# Mutations in a minibinder against an Lhx4–ISL-2 fusion

The target was a fusion of mouse LIM/homeobox protein Lhx4, a linker and insulin gene enhancer protein ISL-2.

Target sequence: GSMQQIPQCAGCNQHILDKFILKVLDRHWHSSCLKCADCQMQLADRCFSRAGSVYCKEDFFKRFGTKCTACQQGIPPTQVVRKAQDFVYHLHCFACIICNRQLATGDEFYLMEDGRLVCKEDYETAKQGGSGGHMGSGGGTPLVAGSPIGHENAVQGSAVEVQTYQPPW

Starting binder sequence: PENFRLVRIIKLKENLVAYVYKDLNRPRRKAMAVDLGEIYPGYIPIEAYFEEKDMEALDEFLRLVIRLRAQQ

This is the structural model for those sequences.
């Protein structure tokens, strides 16, 4: 190309003379310079972005992914989740910790301060049992399970629409 | 969107497709994005720019994409 078309690499600040030039976040890169900000893995097929930095999928999920309150594992963005106040759960992890029954839309349950879930039946039984129940003195907040929601609506402080690259035509 | 025209679709693997676009504002360059078939907040396609007639550059980029994906 012409000298007017020779961009500088955002990674190494040298002119890019390679046969192809990568573009991410309105910046140009050597293919060898486009790397995950955390692990330095080379990126070409896809990347993830937050606050001007790029990441591989694994490191992006580690930093910014929603983690299930029950199992502490990340929730892929393509999954729907259940939410109780600010706590987020896999669908299958949204279950009573005593009887392990999954809680469905409309079920009544109690939310403990640490995010543990107890179905209404087991909570009331344990409360009536007094010393037989091993619940904390903080008690639980009575709630009704809402419908599953999209992962993007569960991410705190983010109003991110799910988007894909749309071909121009 | 309006400044790009789709000129080719290349299926690399079962779930890996490359869309090749001509930049209408820069007619000697093509923009390429790899669609991995998933929608994810924060996901950004990497565009590769090369001269329109440089098919070796296109092939080199596609081979890089395949190689890096196989290492994951």
């Amino acid at each position: 190309g012409s000298m007017q078309q020779i961009p500088q690499c955002a990674g190494c600040n040298q002119h890019i003379l390679d046969k192809f030039i990568l573009k991410v976040l309105d910046r140009h890169w050597h293919s060898s310079c486009l790397k995950c900000a955390d692990c330095q893995m080379q990126l070409a097929d896809r990347c993830f972005s937050r606050a001007g930095s790029v990441y591989c999928k694994e490191d992006f999920f580690k930093r910014f992914g929603t983690k299930c309150t029950a199992c502490q594992q990340g929730i892929p963005p393509t999954q729907v989740v259940r939410k109780a106040q600010d706590f987020v759960y896999h669908l299958h992890c949204f279950a009573c910790i005593i009887c392990n029954r999954q809680l469905a839309t409309g079920d009544e349950f109690y939310l403990m301060e640490d995010g543990r879930l107890v179905c209404k039946e087991d909570y009331e039984t344990a409360k009536q049992g007094g010393s037989g129940g091993h619940m904390g003195s903080g008690g639980g907040t009575p709630l009704v399970a809402g419908s599953p929601i999209g992962h993007e609506n569960a991410v705190q402080g983010s109003a991110v629409e799910v988007q894909t690259y749309q071909p121009p035509w | 969107p309006e400044n790009f025209r789709l000129v080719r679709i290349i299926k690399l693997k079962e779930n890996l497709v490359a869309y090749v676009y001509k930049d209408l504002n820069r007619p000697r360059r093509k923009a390429m994005a790899v669609d991995l078939g998933e929608i994810y907040p924060g996901y950004i396609p990497i565009e590769a720019y090369f001269e329109e007639k440089d098919m070796e550059a296109l092939d080199e980029f596609l081979r890089l994409v395949i190689r890096l994906r196989a290492q994951q």

All structures and binding outcomes described here were predicted by computation, and none was measured experimentally.

## Round 1: F4L, V34K and E60R

The starting design, the first reference, received F4L in strand 1, V34K in strand 3 and E60R in the helix. Only E60 had a steady contact, with target F20. The variant was predicted to bind far more weakly and was discarded. It could not be placed reliably on the target. Charge reversal beside F20 may have contributed, but the mutations were not tested separately.

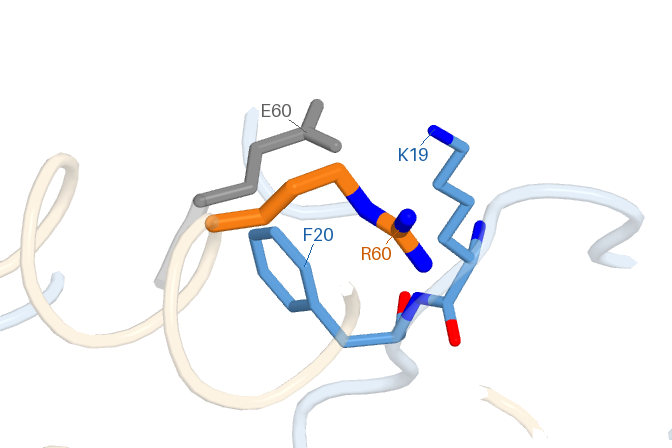
E60R near target K19 and F20, with the old side chain in gray, the new one in orange and target residues in blue. Here and below, any dashes link polar atoms that lie close in one sampled model; some don't hold up in repeat predictions, and the text doesn't count them.

## Round 2: L64A

L64A shortened a helix residue that rested against target F20 and A44. The modelled interaction became much weaker, so leucine stayed. No dependable binding arrangement emerged. Alanine was probably too small to cover this nonpolar surface.

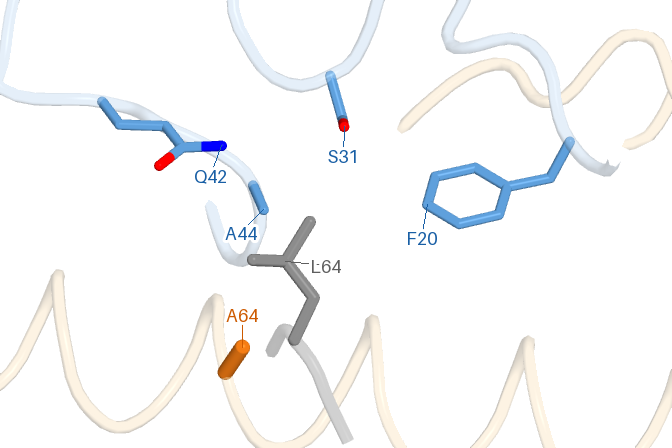
L64A with target F20, S31, Q42 and A44.

## Round 3: I44N

In strand 4, I44N replaced a residue that touched target S49 and shared a backbone hydrogen bond with target C47. Predicted binding weakened, and the reference was retained. The variant's position was uncertain. Asparagine favors strands less than isoleucine does, which may have loosened the backbone pairing.

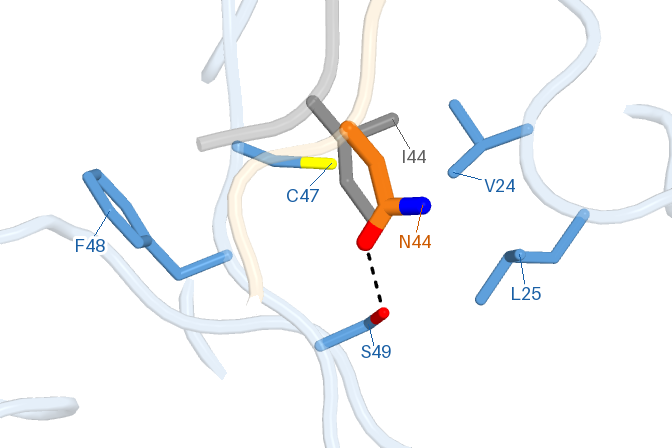
I44N with target V24, L25, C47, F48 and S49.

## Round 4: F61L

F61L removed an aromatic ring from the helix, where it had met target F20 and L22. This variant was expected to bind far more weakly and was set aside. Its contacts could not be assigned with confidence. Hydrophobicity alone seemed insufficient, suggesting that the ring's size or shape mattered.

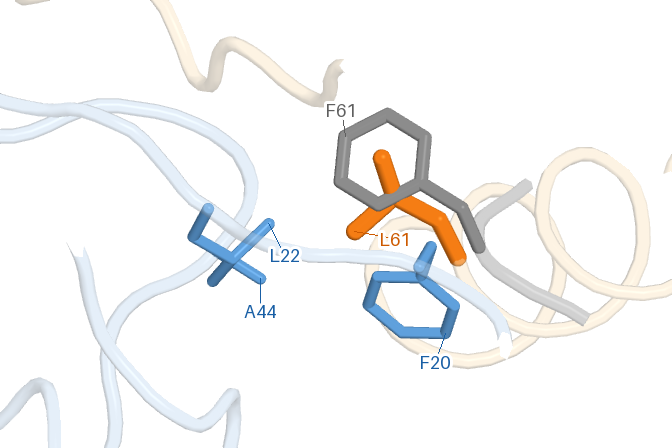
F61L with target F20, L22 and A44.

## Round 5: F61E

F61E exchanged the same ring, against target F20 and L22, for an acidic side chain. A large drop in predicted binding left the reference unchanged. The complex was poorly defined. Like leucine, glutamate lacked the ring, and it probably added the cost of burying a charge.

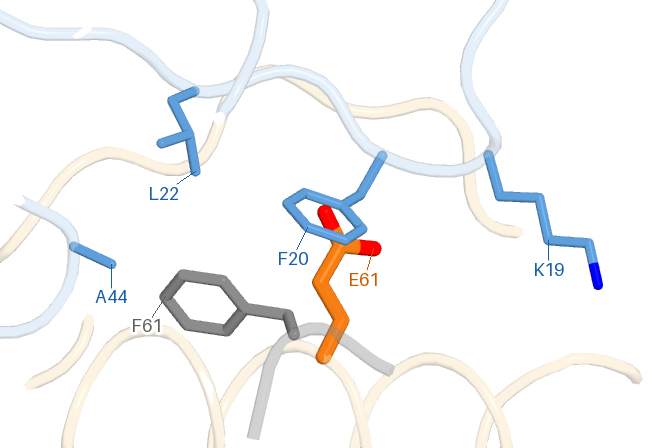
F61E with target K19, F20, L22 and A44.

## Round 6: D54M

The loop mutation D54M replaced an aspartate that only grazed target K19. The modelled interaction weakened sharply, and aspartate was kept. No reliable placement was found. So marginal a contact did not explain the loss, although aspartate may have shaped the loop or complemented the lysine's charge.

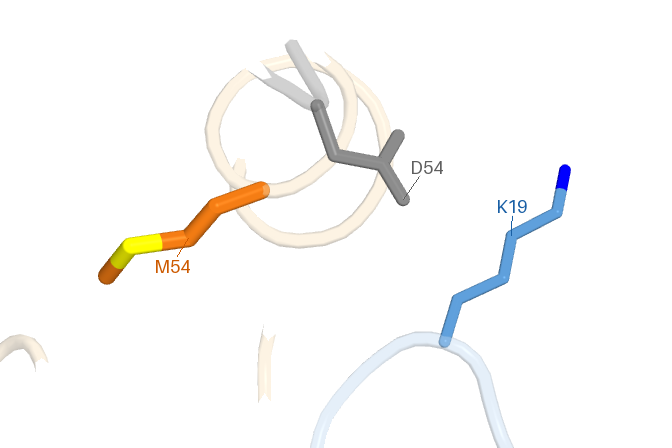
D54M beside target K19.

## Round 7: E47A

E47A trimmed a strand 4 residue whose backbone was hydrogen-bonded to that of target K23. Binding was predicted to be far weaker, and the mutation was dropped. The resulting geometry was uncertain. Alanine can form the same backbone bond, so that contact did not account for the result; a longer polar side chain may have supported the strand.

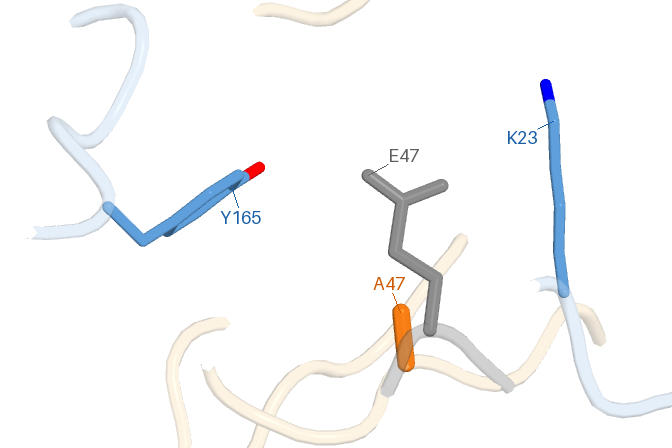
E47A with target K23 and Y165.

## Round 8: Y21H, E38W and L68A

This round combined Y21H in strand 2, E38W in a loop and L68A in the helix. Y21 had touched target P167, E38 had formed a salt bridge with target K57, and L68 had lain against target Q42, L43 and A44. Together, the mutations greatly weakened the modelled interaction, and none was kept. The variant had no well-defined placement. Losing the charge pair or the leucine packing could have contributed.

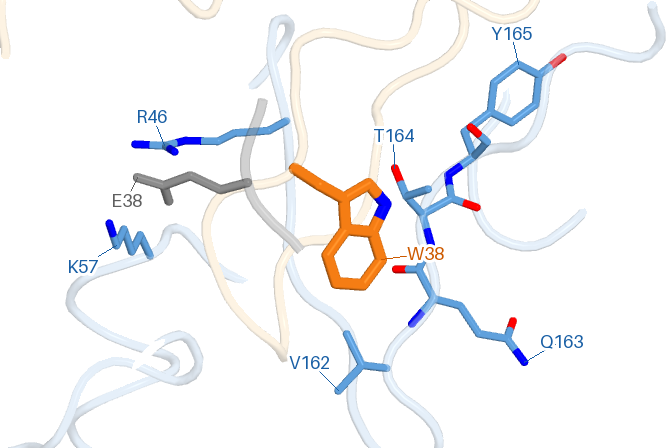
E38W with target R46, K57 and V162 through Y165.

## Round 9: Y40P

Y40P placed proline in a loop where tyrosine had contacted target F48, F61 and P77. The variant was predicted to bind more tightly and became the reference.

The binder shifted, bringing P40 against target R46. Binder Y21 gained contact with target W169 and binder Y43 with target C47, while binder I44 and V65 lost target S49 and A44, respectively. Proline restricts the backbone and may have favored a loop shape better suited to the target.

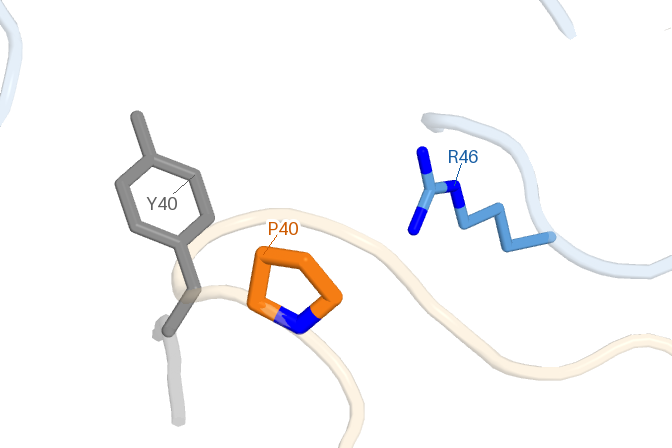
Y40P beside target R46.

## Round 10: Y21F, G42N and Y49W

Y21F in strand 2, G42N in a loop and Y49W in strand 4 were introduced together. Y21 had touched target W169, and G42 had brushed target C47 and F48. Y49 had paired with the backbone of target I21 and leaned on target K23. Computed binding was much weaker, so the Y40P design remained the reference. No trustworthy arrangement emerged. Added bulk or lost glycine flexibility were possible causes, but no mutation was isolated.

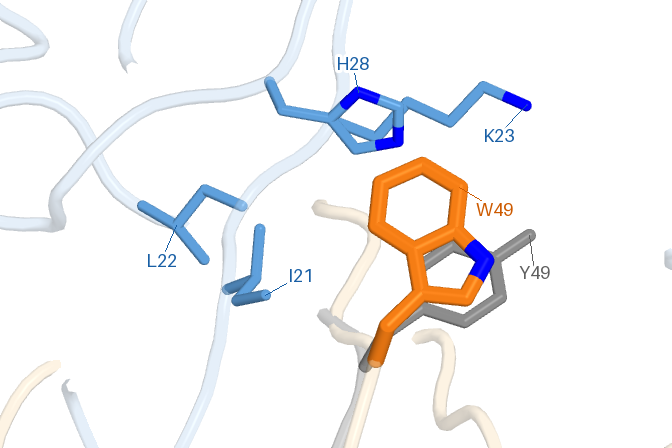
Y49W with target I21, L22, K23 and H28.

## Round 11: E47Q

E47Q neutralized the strand 4 glutamate, which in this reference hydrogen-bonded to target Y165 as well as to the backbone of target K23. The modelled interaction got weaker, and the reference stood. Q47 preserved the backbone bond and touched target W169, but the Y165 bond disappeared, as did a contact between binder I44 and target V24. In this setting, the losses apparently outweighed the gain.

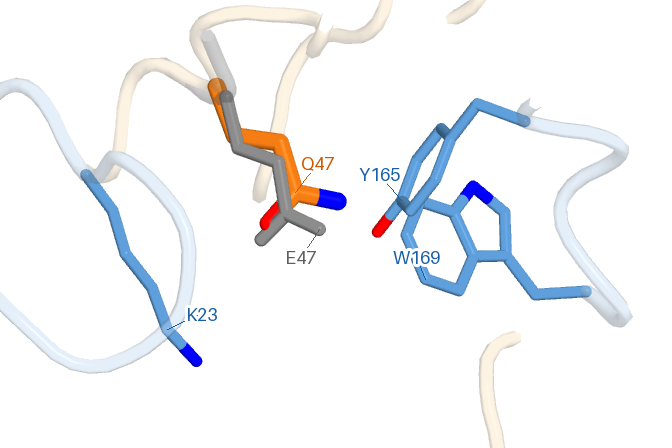
E47Q with target K23, Y165 and W169.

## Round 12: I46D

I46D introduced a charge into strand 4. The isoleucine had nestled among target L22, V24, L34 and L43 through C47, with a backbone hydrogen bond to target D45. The variant was predicted to bind far more weakly and was not carried forward. It lacked a reliable binding position, probably because a short carboxylate suited this largely hydrophobic pocket poorly.

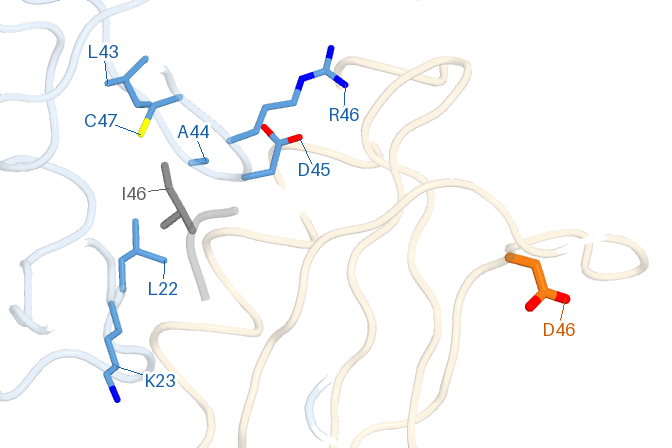
I46D with target L22, K23 and L43 through C47.

## Round 13: A57D

In the helix, A57D replaced an alanine lying against target K19. Predicted affinity fell steeply, so alanine was retained. The binder moved, and D57 only skimmed target F20. Binder E56 lost its salt bridge with target K19, and binder Y21 lost contact with target W169. Despite the nearby positive charge, the site may have been too cramped for aspartate.

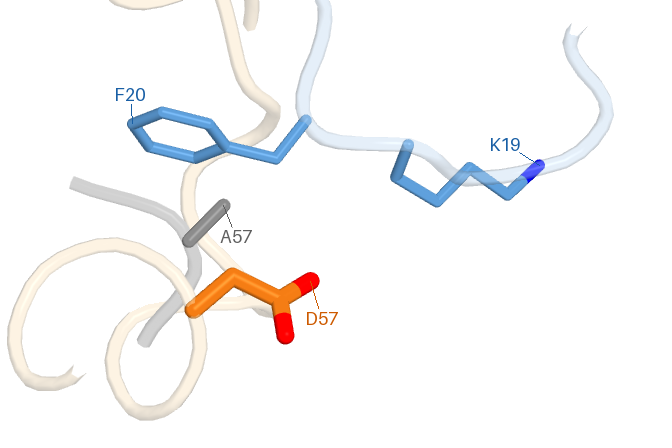
A57D with target K19 and F20.

## Round 14: L36E

L36E altered a loop residue that had rested on target D45. The modelled interaction grew stronger, and L36E joined Y40P in the reference.

E36 itself made no persistent target contact. However, binder D35 gained a salt bridge with target R46, and binder V34 and I44 met target Y165 and S49, respectively. Binder P40 left target R46, and binder Y43 left target C47 and K57. The benefit was probably indirect: glutamate may have turned away from the acidic D45, repositioning its neighbor D35.

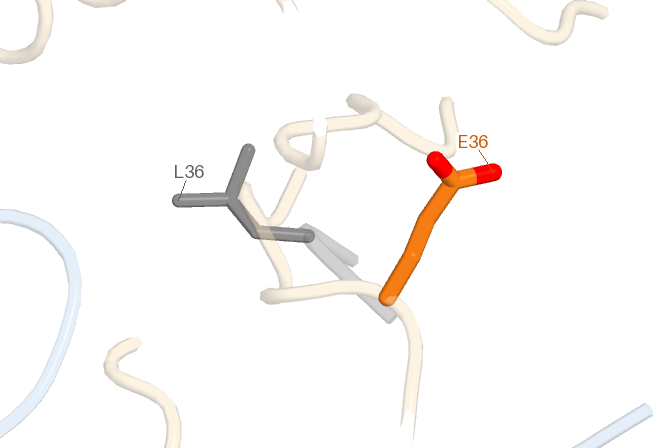
L36E, with no target residue close enough to be drawn.

## Round 15: R29N, Y43A and E47Q

R29N in strand 3 was combined with Y43A in a loop and E47Q in strand 4. R29 had made no lasting target contact, Y43 had touched target R46 and F48, and E47 had paired with the backbone of target K23. The combination was predicted to bind more tightly, and all three mutations were kept.

N29 still had no steady partner, A43 retained target F48, and Q47 preserved the backbone bond. As the binder shifted, its V34 lost target Y165, but strand 1 gained contacts: L6 met target V160, while I9 touched target V162 and paired with the backbone of target Q163. These may explain the gain, though no single mutation could be credited. E47Q alone had weakened predicted binding in round 11, so its cost was either outweighed or dependent on context.

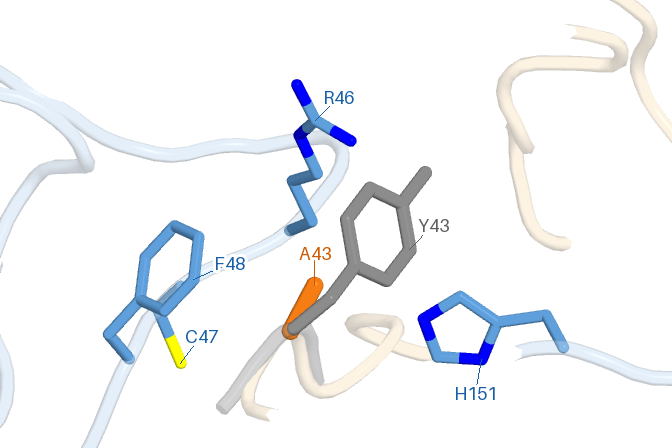
Y43A with target R46, C47, F48 and H151.

## The final design and what the predictions favored

The round 15 design was the best overall, carrying R29N, L36E, Y40P, Y43A and E47Q. It was predicted to bind far more tightly than the starting design, through a confidently modelled interface.

Final binder sequence: PENFRLVRIIKLKENLVAYVYKDLNRPRNKAMAVDEGEIPPGAIPIQAYFEEKDMEALDEFLRLVIRLRAQQ

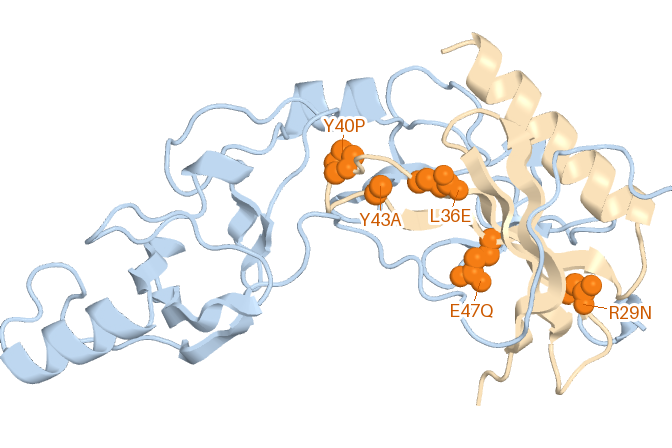
The final complex, with the target in pale blue, the binder in pale orange and side chains that differ from the start as orange spheres.

The predictions favored a binder whose strand 4 paired with the target backbone at I21, K23, D45 and C47. On that strand, they preferred hydrophobic, strand-forming side chains at positions 44 and 46, and a long polar residue at 47. On the binder's helix, aromatic F61 and aliphatic L64 covered target F20, while small A57 sat against target K19 beside the salt bridge from binder E56.

The binder's loop between strands 3 and 4 offered room for predicted gains, with proline favored at 40 and glutamate at 36. In the best model, binder D35 paired with target R46, and strand 1 extended the interface along target V160 to Y165.

Binder changes to avoid, by these predictions, were acidic residues at 46, 57 or 61, loss of the ring at 61, alanine at 47 or 64, asparagine at 44 and methionine at 54.